# Fitting a nanobody to a mixed polar and hydrophobic sheet

A binder for this site must cover exposed hydrophobic side chains on β-strands while accommodating the charged residues and polar loops around them. The target was a T9SS type A sorting domain-containing protein from a Chitinophagaceae bacterium, and the binder was a nanobody.

Target sequence: MKKKTSLFFLVLLISATSLLAQTKSPEKIELPADVSIINAQLDVFKSNVYNHVQLTDLDVEKFDKISITNKQGTVLIKKTVNTPIANMDLSQLEDGVYLLGLWSSTNMREKIIKFIIRR

Starting nanobody: QVQLVESGGGLVQPGGSLRLSCAASGFTFGATLMGWYRQAPGKQRELVARFLNDFYEGYADSVKGRFTISGDNAKNTVYLQMNSLKPEDTAVYYCNALDYLAVSGSNADDYWGQGTQVTVSS

A model of the two together, with the target as the first chain:
């Protein structure tokens, strides 16, 4: 990079994008024990060293299926659970926006969590 | 701009069948949670079925075993196959889409069709 104030203008455009990223520290992908995200204002960030996620305290009477979906609608991870612990390998997911879904096969109950992978 | 257009309603005898369609445009179909609601005169709107393409189907107890929700990604269309219809199924049926990816801050956007009338009577 040389050198000049007009390159500073291009850096400022990059910095505006980076400023949005910089307002959020890298975050772990963790779920509170009883998460509801009907109000989808919560963003979760994952650092690029985070290869596995363990969900614990799953209420298997309420939720027996887990999904991770990319923003194109592709279900990338499908898991049926019957214990309160689920392990997911996220190492193959590219940077981007994802949806974590908890689902019930016996009633119309779901919880959806939006999260972001940024490395 | 999201648009949902329902079709397939009509008059049918008890025990008959109808297939409702909801053609969707303006969003990525596979990442959108689709649903059918119904509202009879003087009653609250109630959820009938939920659908996430190729993964999840859910039904209200009153319609389990009689109604089937499905989708066609190529046509961006969700269907409700209604069999063994009863007079209590008479209602306006609405298609609904909930788009979690379009959320900007505090709002979960949901979208509604205009509704299609289903009447079950002799």
């Amino acid at each position: 990079m040389k050198k000049k104030t007009s390159l500073f203008f291009l850096v400022l455009l990059i910095s505006a994008t980076s400023l949005l990223a910089q307002t959020k520290s890298p975050e772990k992908i963790e779920l509170p024990a009883d998460v509801s995200i009907i109000n989808a204002q919560l963003d979760v960030f994952k650092s690029n060293v985070y290869n596995h996620v363990q969900l614990t305290d799953l209420d298997v009477e309420k939720f027996d299926k887990i999904s991770i979906t990319n923003k194109q609608g592709t279900v990338l991870i499908k898991k049926t659970v019957n214990t309160p612990i689920a392990n997911m390998d996220l190492s193959q997911l590219e940077d981007g926006v994802y949806l974590l879904g908890l689902w019930s096969s016996t009633n119309m109950r779901e919880k959806i969590i939006k999260f972001i992978i940024r490395r | 701009q999201v648009q949902l257009v329902e079709s397939g309603g009509g008059l049918v005898q008890p025990g008959g069948s109808l297939r409702l369609s909801c053609a969707a445009s303006g969003f990525t179909f596979g990442a959108t949670l689709m649903g059918w609601y119904r509202q009879a005169p003087g009653k609250q709107r109630e959820l009938v079925a939920r659908f996430l393409n190729d993964f999840y189907e859910g039904y209200a107890d009153s319609v389990k075993g009689r109604f089937t929700i499905s989708g066609d990604n190529a046509k961006n269309t969700v269907y409700l196959q209604m069999n063994s219809l009863k007079p209590e199924d008479t209602a306006v049926y609405y298609c609904n889409a909930l788009d979690y990816l379009a959320v900007s801050g505090s709002n979960a956007d949901d979208y509604w069709g205009q509704g299609t009338q289903v009447t079950v009577s002799s």

All structures and binding changes here came from a prediction model, not from measurement. Numbering is sequential along each chain, with no antibody scheme.

At the start, binder L33, L52, F55 and Y56 surrounded target W103. Binder L47 and R50 lay against target M108, with R50 also forming a salt bridge to target E110, while binder Y100 and L101 covered target L99. Each step mutated the parent, meaning the best design so far.

## 1. G58Y

Binder G58, in CDR2, only grazed target M108. Taken alone, the G58Y variant was predicted to bind less tightly than the parent and was dropped. No reliable pose emerged, so crowding by the large ring is only a possible explanation.

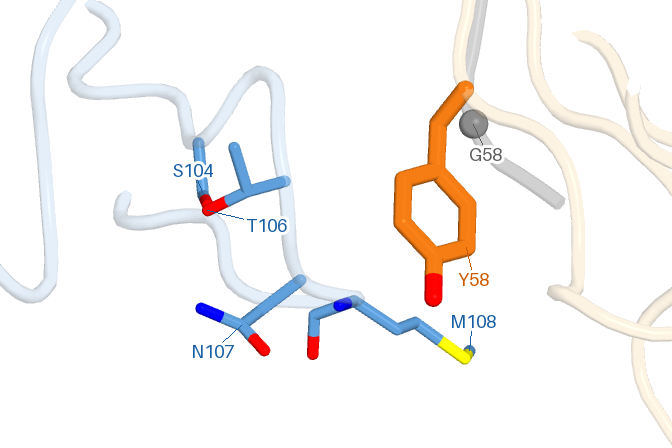
G58Y near target T106, N107 and M108, with the old side chain gray, the new one orange and target residues blue. Throughout, dashed lines are the polar contacts of just the one model drawn; the discussion ignores those that don't recur across predictions.

## 2. S106T

Binder S106, in CDR3, brushed target Q41. Next to the parent, the S106T variant bound about equally well in the model and was not kept. The pose shifted and threonine found no lasting contact, suggesting that this side chain contributed little.

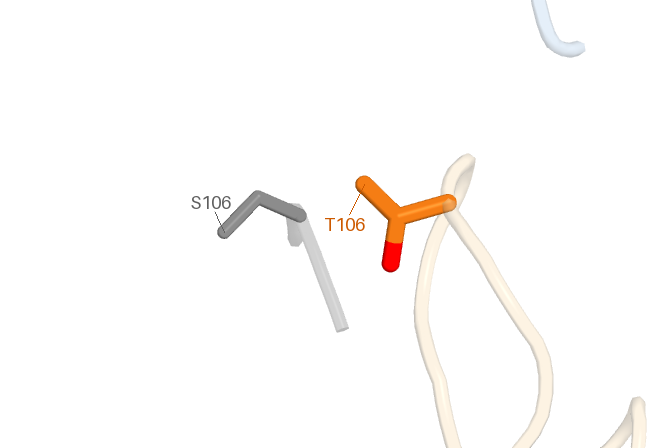
S106T, with the old binder overlaid on the new pose and no target residue close enough to draw.

## 3. G58I

G58I put a branched hydrocarbon where glycine had skimmed target M108. The mutation left predicted binding neither tighter nor looser, and the parent stayed. In a shifted pose, isoleucine packed against target T106, N107 and M108, and binder F55 reached target K65. However, binder K64 lost its hydrogen bond to the target T106 backbone, so gains and losses may have cancelled.

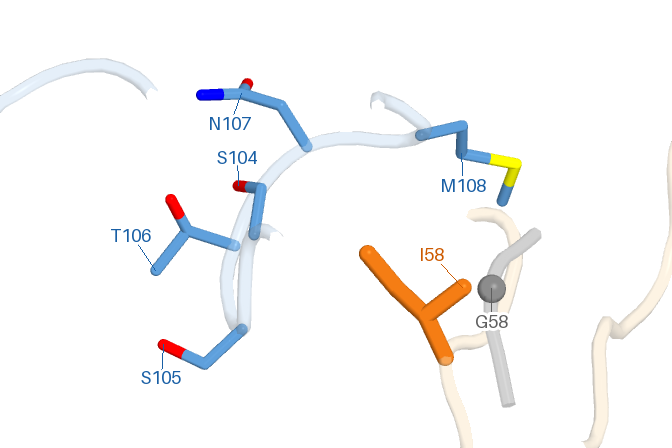
G58I beside target residues S104 through M108.

## 4. Y100K

Binder Y100, in CDR3, rested on target L99 and I112. The Y100K variant was expected to hold the target less tightly than the parent and was discarded. The model could not place it confidently. A flexible, charged lysine is probably a poor substitute for a ring covering hydrophobic side chains.

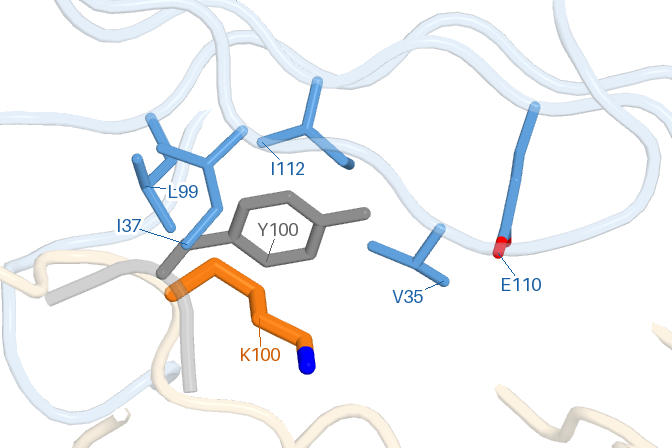
Y100K with target V35, I37, L99, E110 and I112.

## 5. D54Q

Binder D54, in CDR2, had no consistent target contact. Compared with the parent, the D54Q variant was predicted to bind better, and it became the new parent. The pose moved, and glutamine just reached target K78. So faint a contact does not explain the gain.

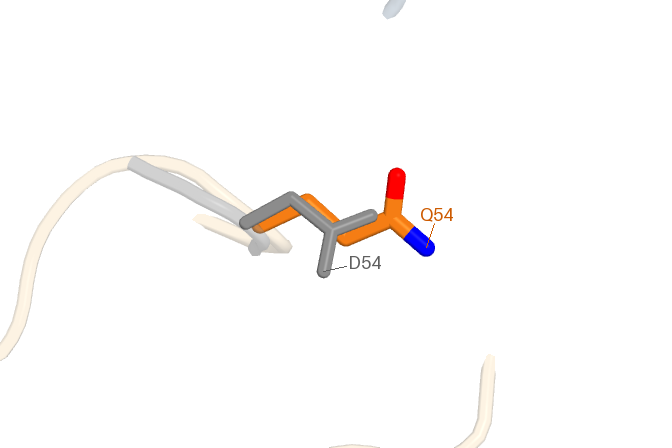
D54Q, with no target residue near enough to show.

## 6. G30S

Binder G30, in CDR1, lightly touched target G73. G30S made the nanobody a looser binder in the model, so glycine stayed. Serine formed a hydrogen bond to the target Q72 backbone, and the pose shifted. The bond may not have repaid the cost of shedding water or rearranging the loop.

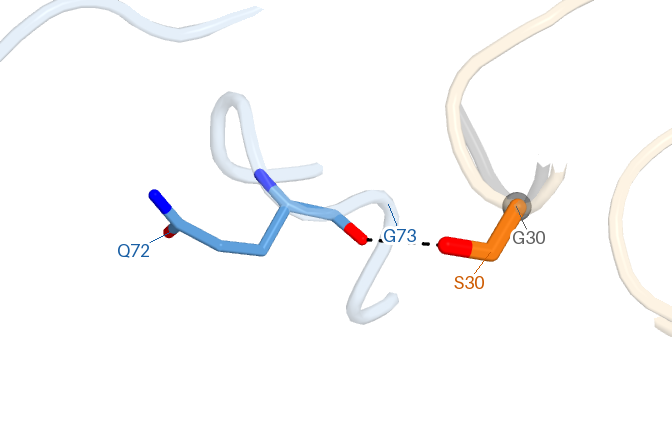
G30S near target Q72 and G73, with the old binder overlaid on the new pose.

## 7. S106G

In this parent, binder S106 grazed target D34 and V35. On its own, S106G gave about the same predicted affinity and was not adopted. Glycine made only glancing contact with target I112, again suggesting a peripheral position.

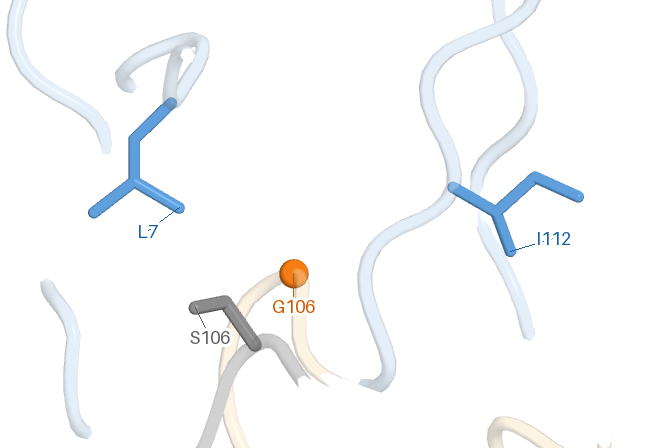
S106G with target L7 and I112, the old binder superimposed on the new pose.

## 8. V103G

Binder V103, in CDR3, hydrogen-bonded through its backbone to target K114. Set beside the parent, the V103G variant bound better in the prediction and was carried forward with D54Q. The same bond persisted, so the contacts offer no explanation. Glycine may have let the loop hold that bond with less strain.

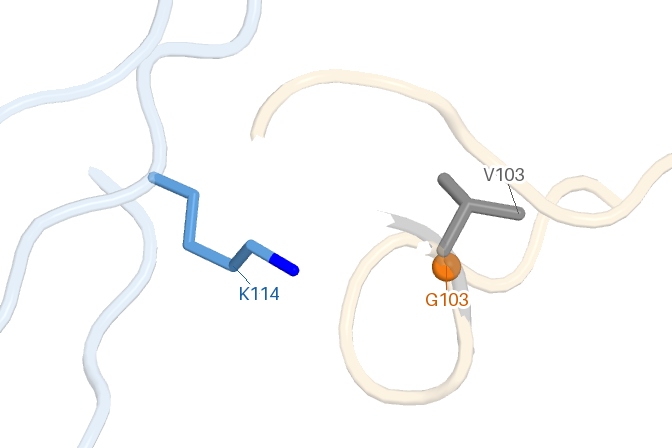
V103G beside target K114.

## 9. T28S

Binder T28, in CDR1, packed against target Q72. T28S loosened the computed binding and was rejected. Serine only brushed target K71 and Q72. Because it keeps threonine's hydroxyl but lacks its methyl group, that methyl probably supplied useful packing.

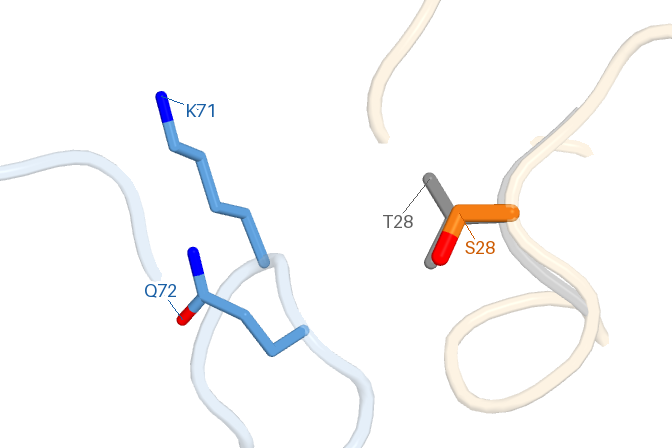
T28S near target K71 and Q72, with the old binder overlaid on the new pose.

## 10. R50Y

Binder R50, in CDR2, lay against target M108 and paired with target E110. The R50Y variant was predicted to bind far less tightly than the parent, and arginine stayed. There was no dependable pose to inspect. Tyrosine cannot replace arginine's positive charge, making loss of the salt bridge a likely cause.

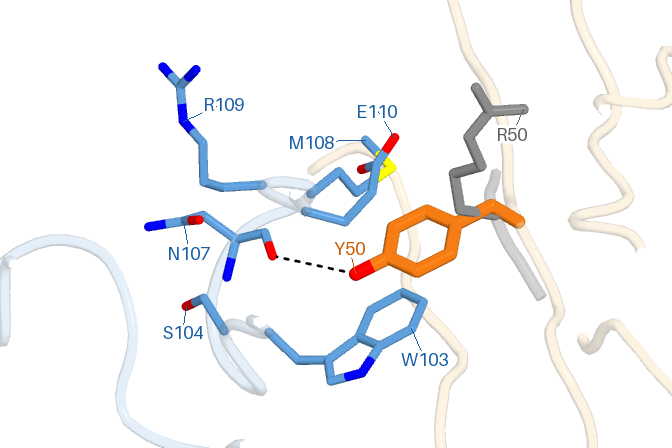
R50Y among target W103, M108, R109 and E110.

## 11. G58I

G58I was tried again, now alongside D54Q and V103G, with glycine still grazing target M108. Against this parent, the variant bound worse in the model and was set aside. Isoleucine packed against target N107 and M108, and binder N53 gained a hydrogen bond to the target G73 backbone. But binder T28 and R50 lost their packing on target Q72 and M108, respectively, and binder Y56 lost its bond to the target N107 backbone. Bulk here seems to disturb other contacts, at a cost that depends on the parent.

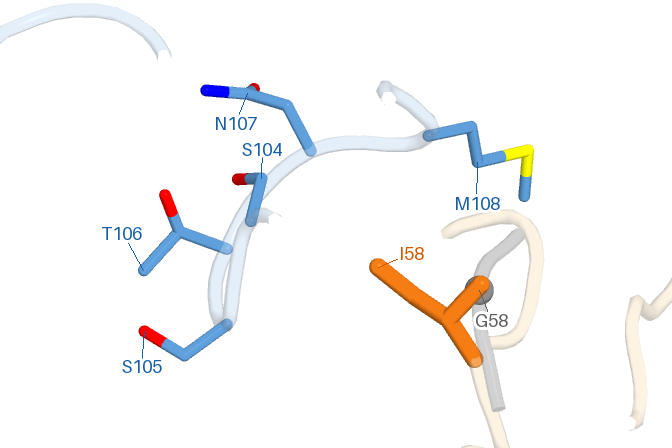
G58I with target S104, S105, T106, N107 and M108.

## 12. L52F

Binder L52, in CDR2, leaned on target W103. L52F made the nanobody a far tighter predicted binder, and the variant became the parent. Phenylalanine kept that contact and also reached target T69. Nearby, binder N53 gained packing on target V75 and a hydrogen bond to the target G73 backbone, while the binder F55 backbone bonded to target K65. The larger, flat ring plausibly filled space beside the tryptophan and helped seat the whole loop.

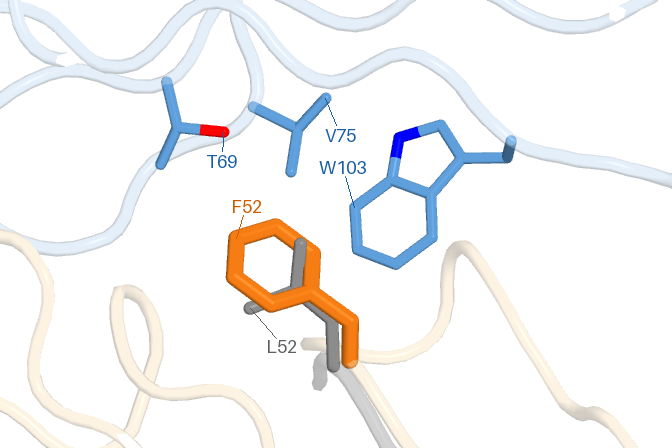
L52F with target T69, V75 and W103.

## 13. N53H

Binder N53 now bonded to the target G73 backbone and rested on target V75. Taken alone, N53H was expected to weaken binding, and it was not kept. Histidine merely skimmed both residues, and the binder F55 backbone lost its bond to target K65. Asparagine's compact amide probably fitted a geometry that the ring could not match.

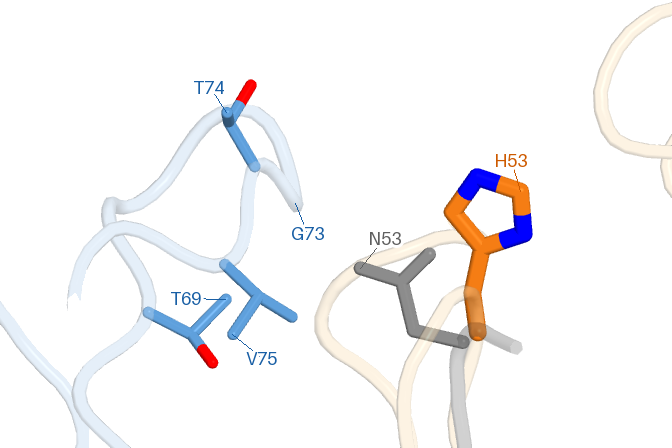
N53H near target T69, G73, T74 and V75.

## 14. S106G

S106G was retested in the current parent, where serine lightly touched target E30 and I112. Next to that parent, the variant was modelled as binding about equally well, and serine remained. Glycine held no stable contact, consistent with the indifference seen earlier at this position.

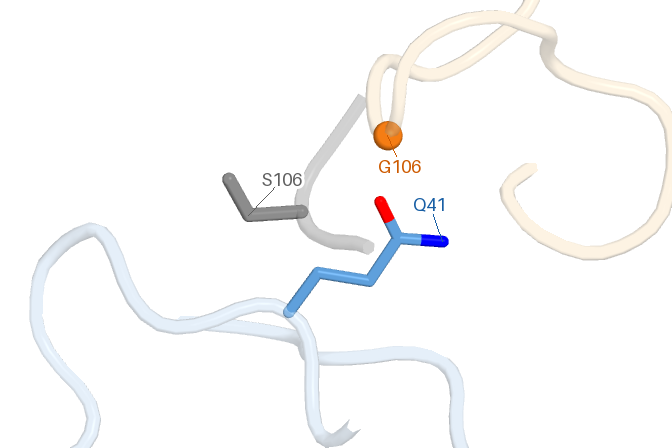
S106G with target Q41, the old binder superimposed on the new pose.

## 15. A102G

Binder A102, in CDR3, made marginal contact with target K114. A102G made predicted binding neither tighter nor looser, so the parent was retained. Glycine had no persistent contact, suggesting that alanine's methyl group added little.

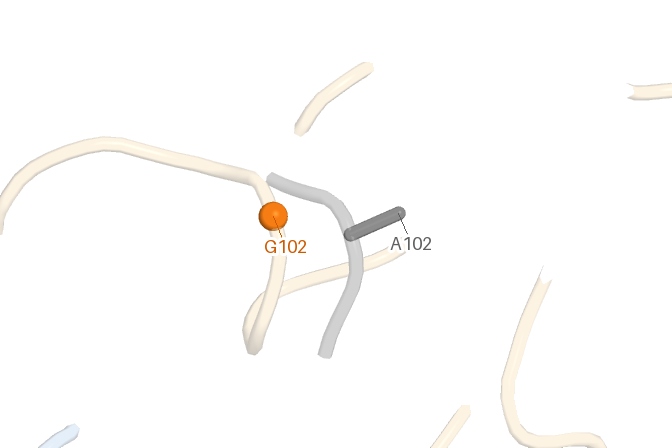
A102G, with no target residue close enough to draw.

## What this target wants from a binder

The best design combined D54Q, V103G and L52F. It had a confidently modelled interface and was predicted to bind far better than the starting nanobody.

Final sequence: QVQLVESGGGLVQPGGSLRLSCAASGFTFGATLMGWYRQAPGKQRELVARFFNQFYEGYADSVKGRFTISGDNAKNTVYLQMNSLKPEDTAVYYCNALDYLAGSGSNADDYWGQGTQVTVSS

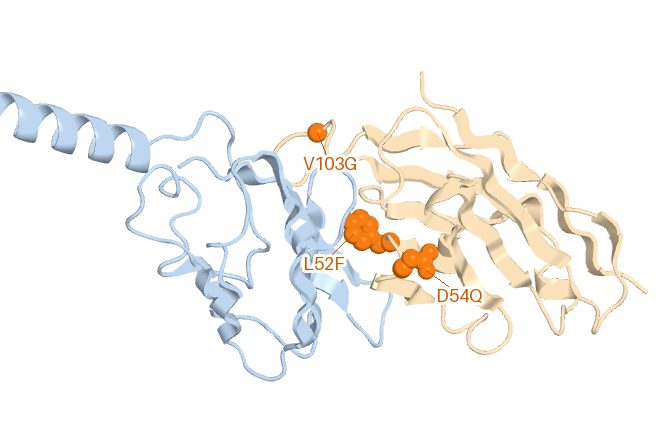
The final complex, with the target pale blue, the binder pale orange and side chains that differ from the start as orange spheres.

The predictions favor a hydrophobic, largely aromatic cluster around target W103, formed by binder L33, F52, F55 and Y56, although only position 52 was varied. They also favor arginine at binder position 50 opposite target E110, and a ring at position 100 over target L99 and I112.

Around this core, the model preferred a small amide at binder position 53, threonine at 28 and, for unclear reasons, glutamine at 54. The backbones of binder L101, G103 and G105 engaged target K114, and glycine fared better than valine at 103. Binder positions 102 and 106 tolerated the small residues tried.

The predictions argue against removing the charge at binder position 50, placing lysine on the hydrophobic patch, or enlarging binder G30 and G58, where added contacts never improved computed binding.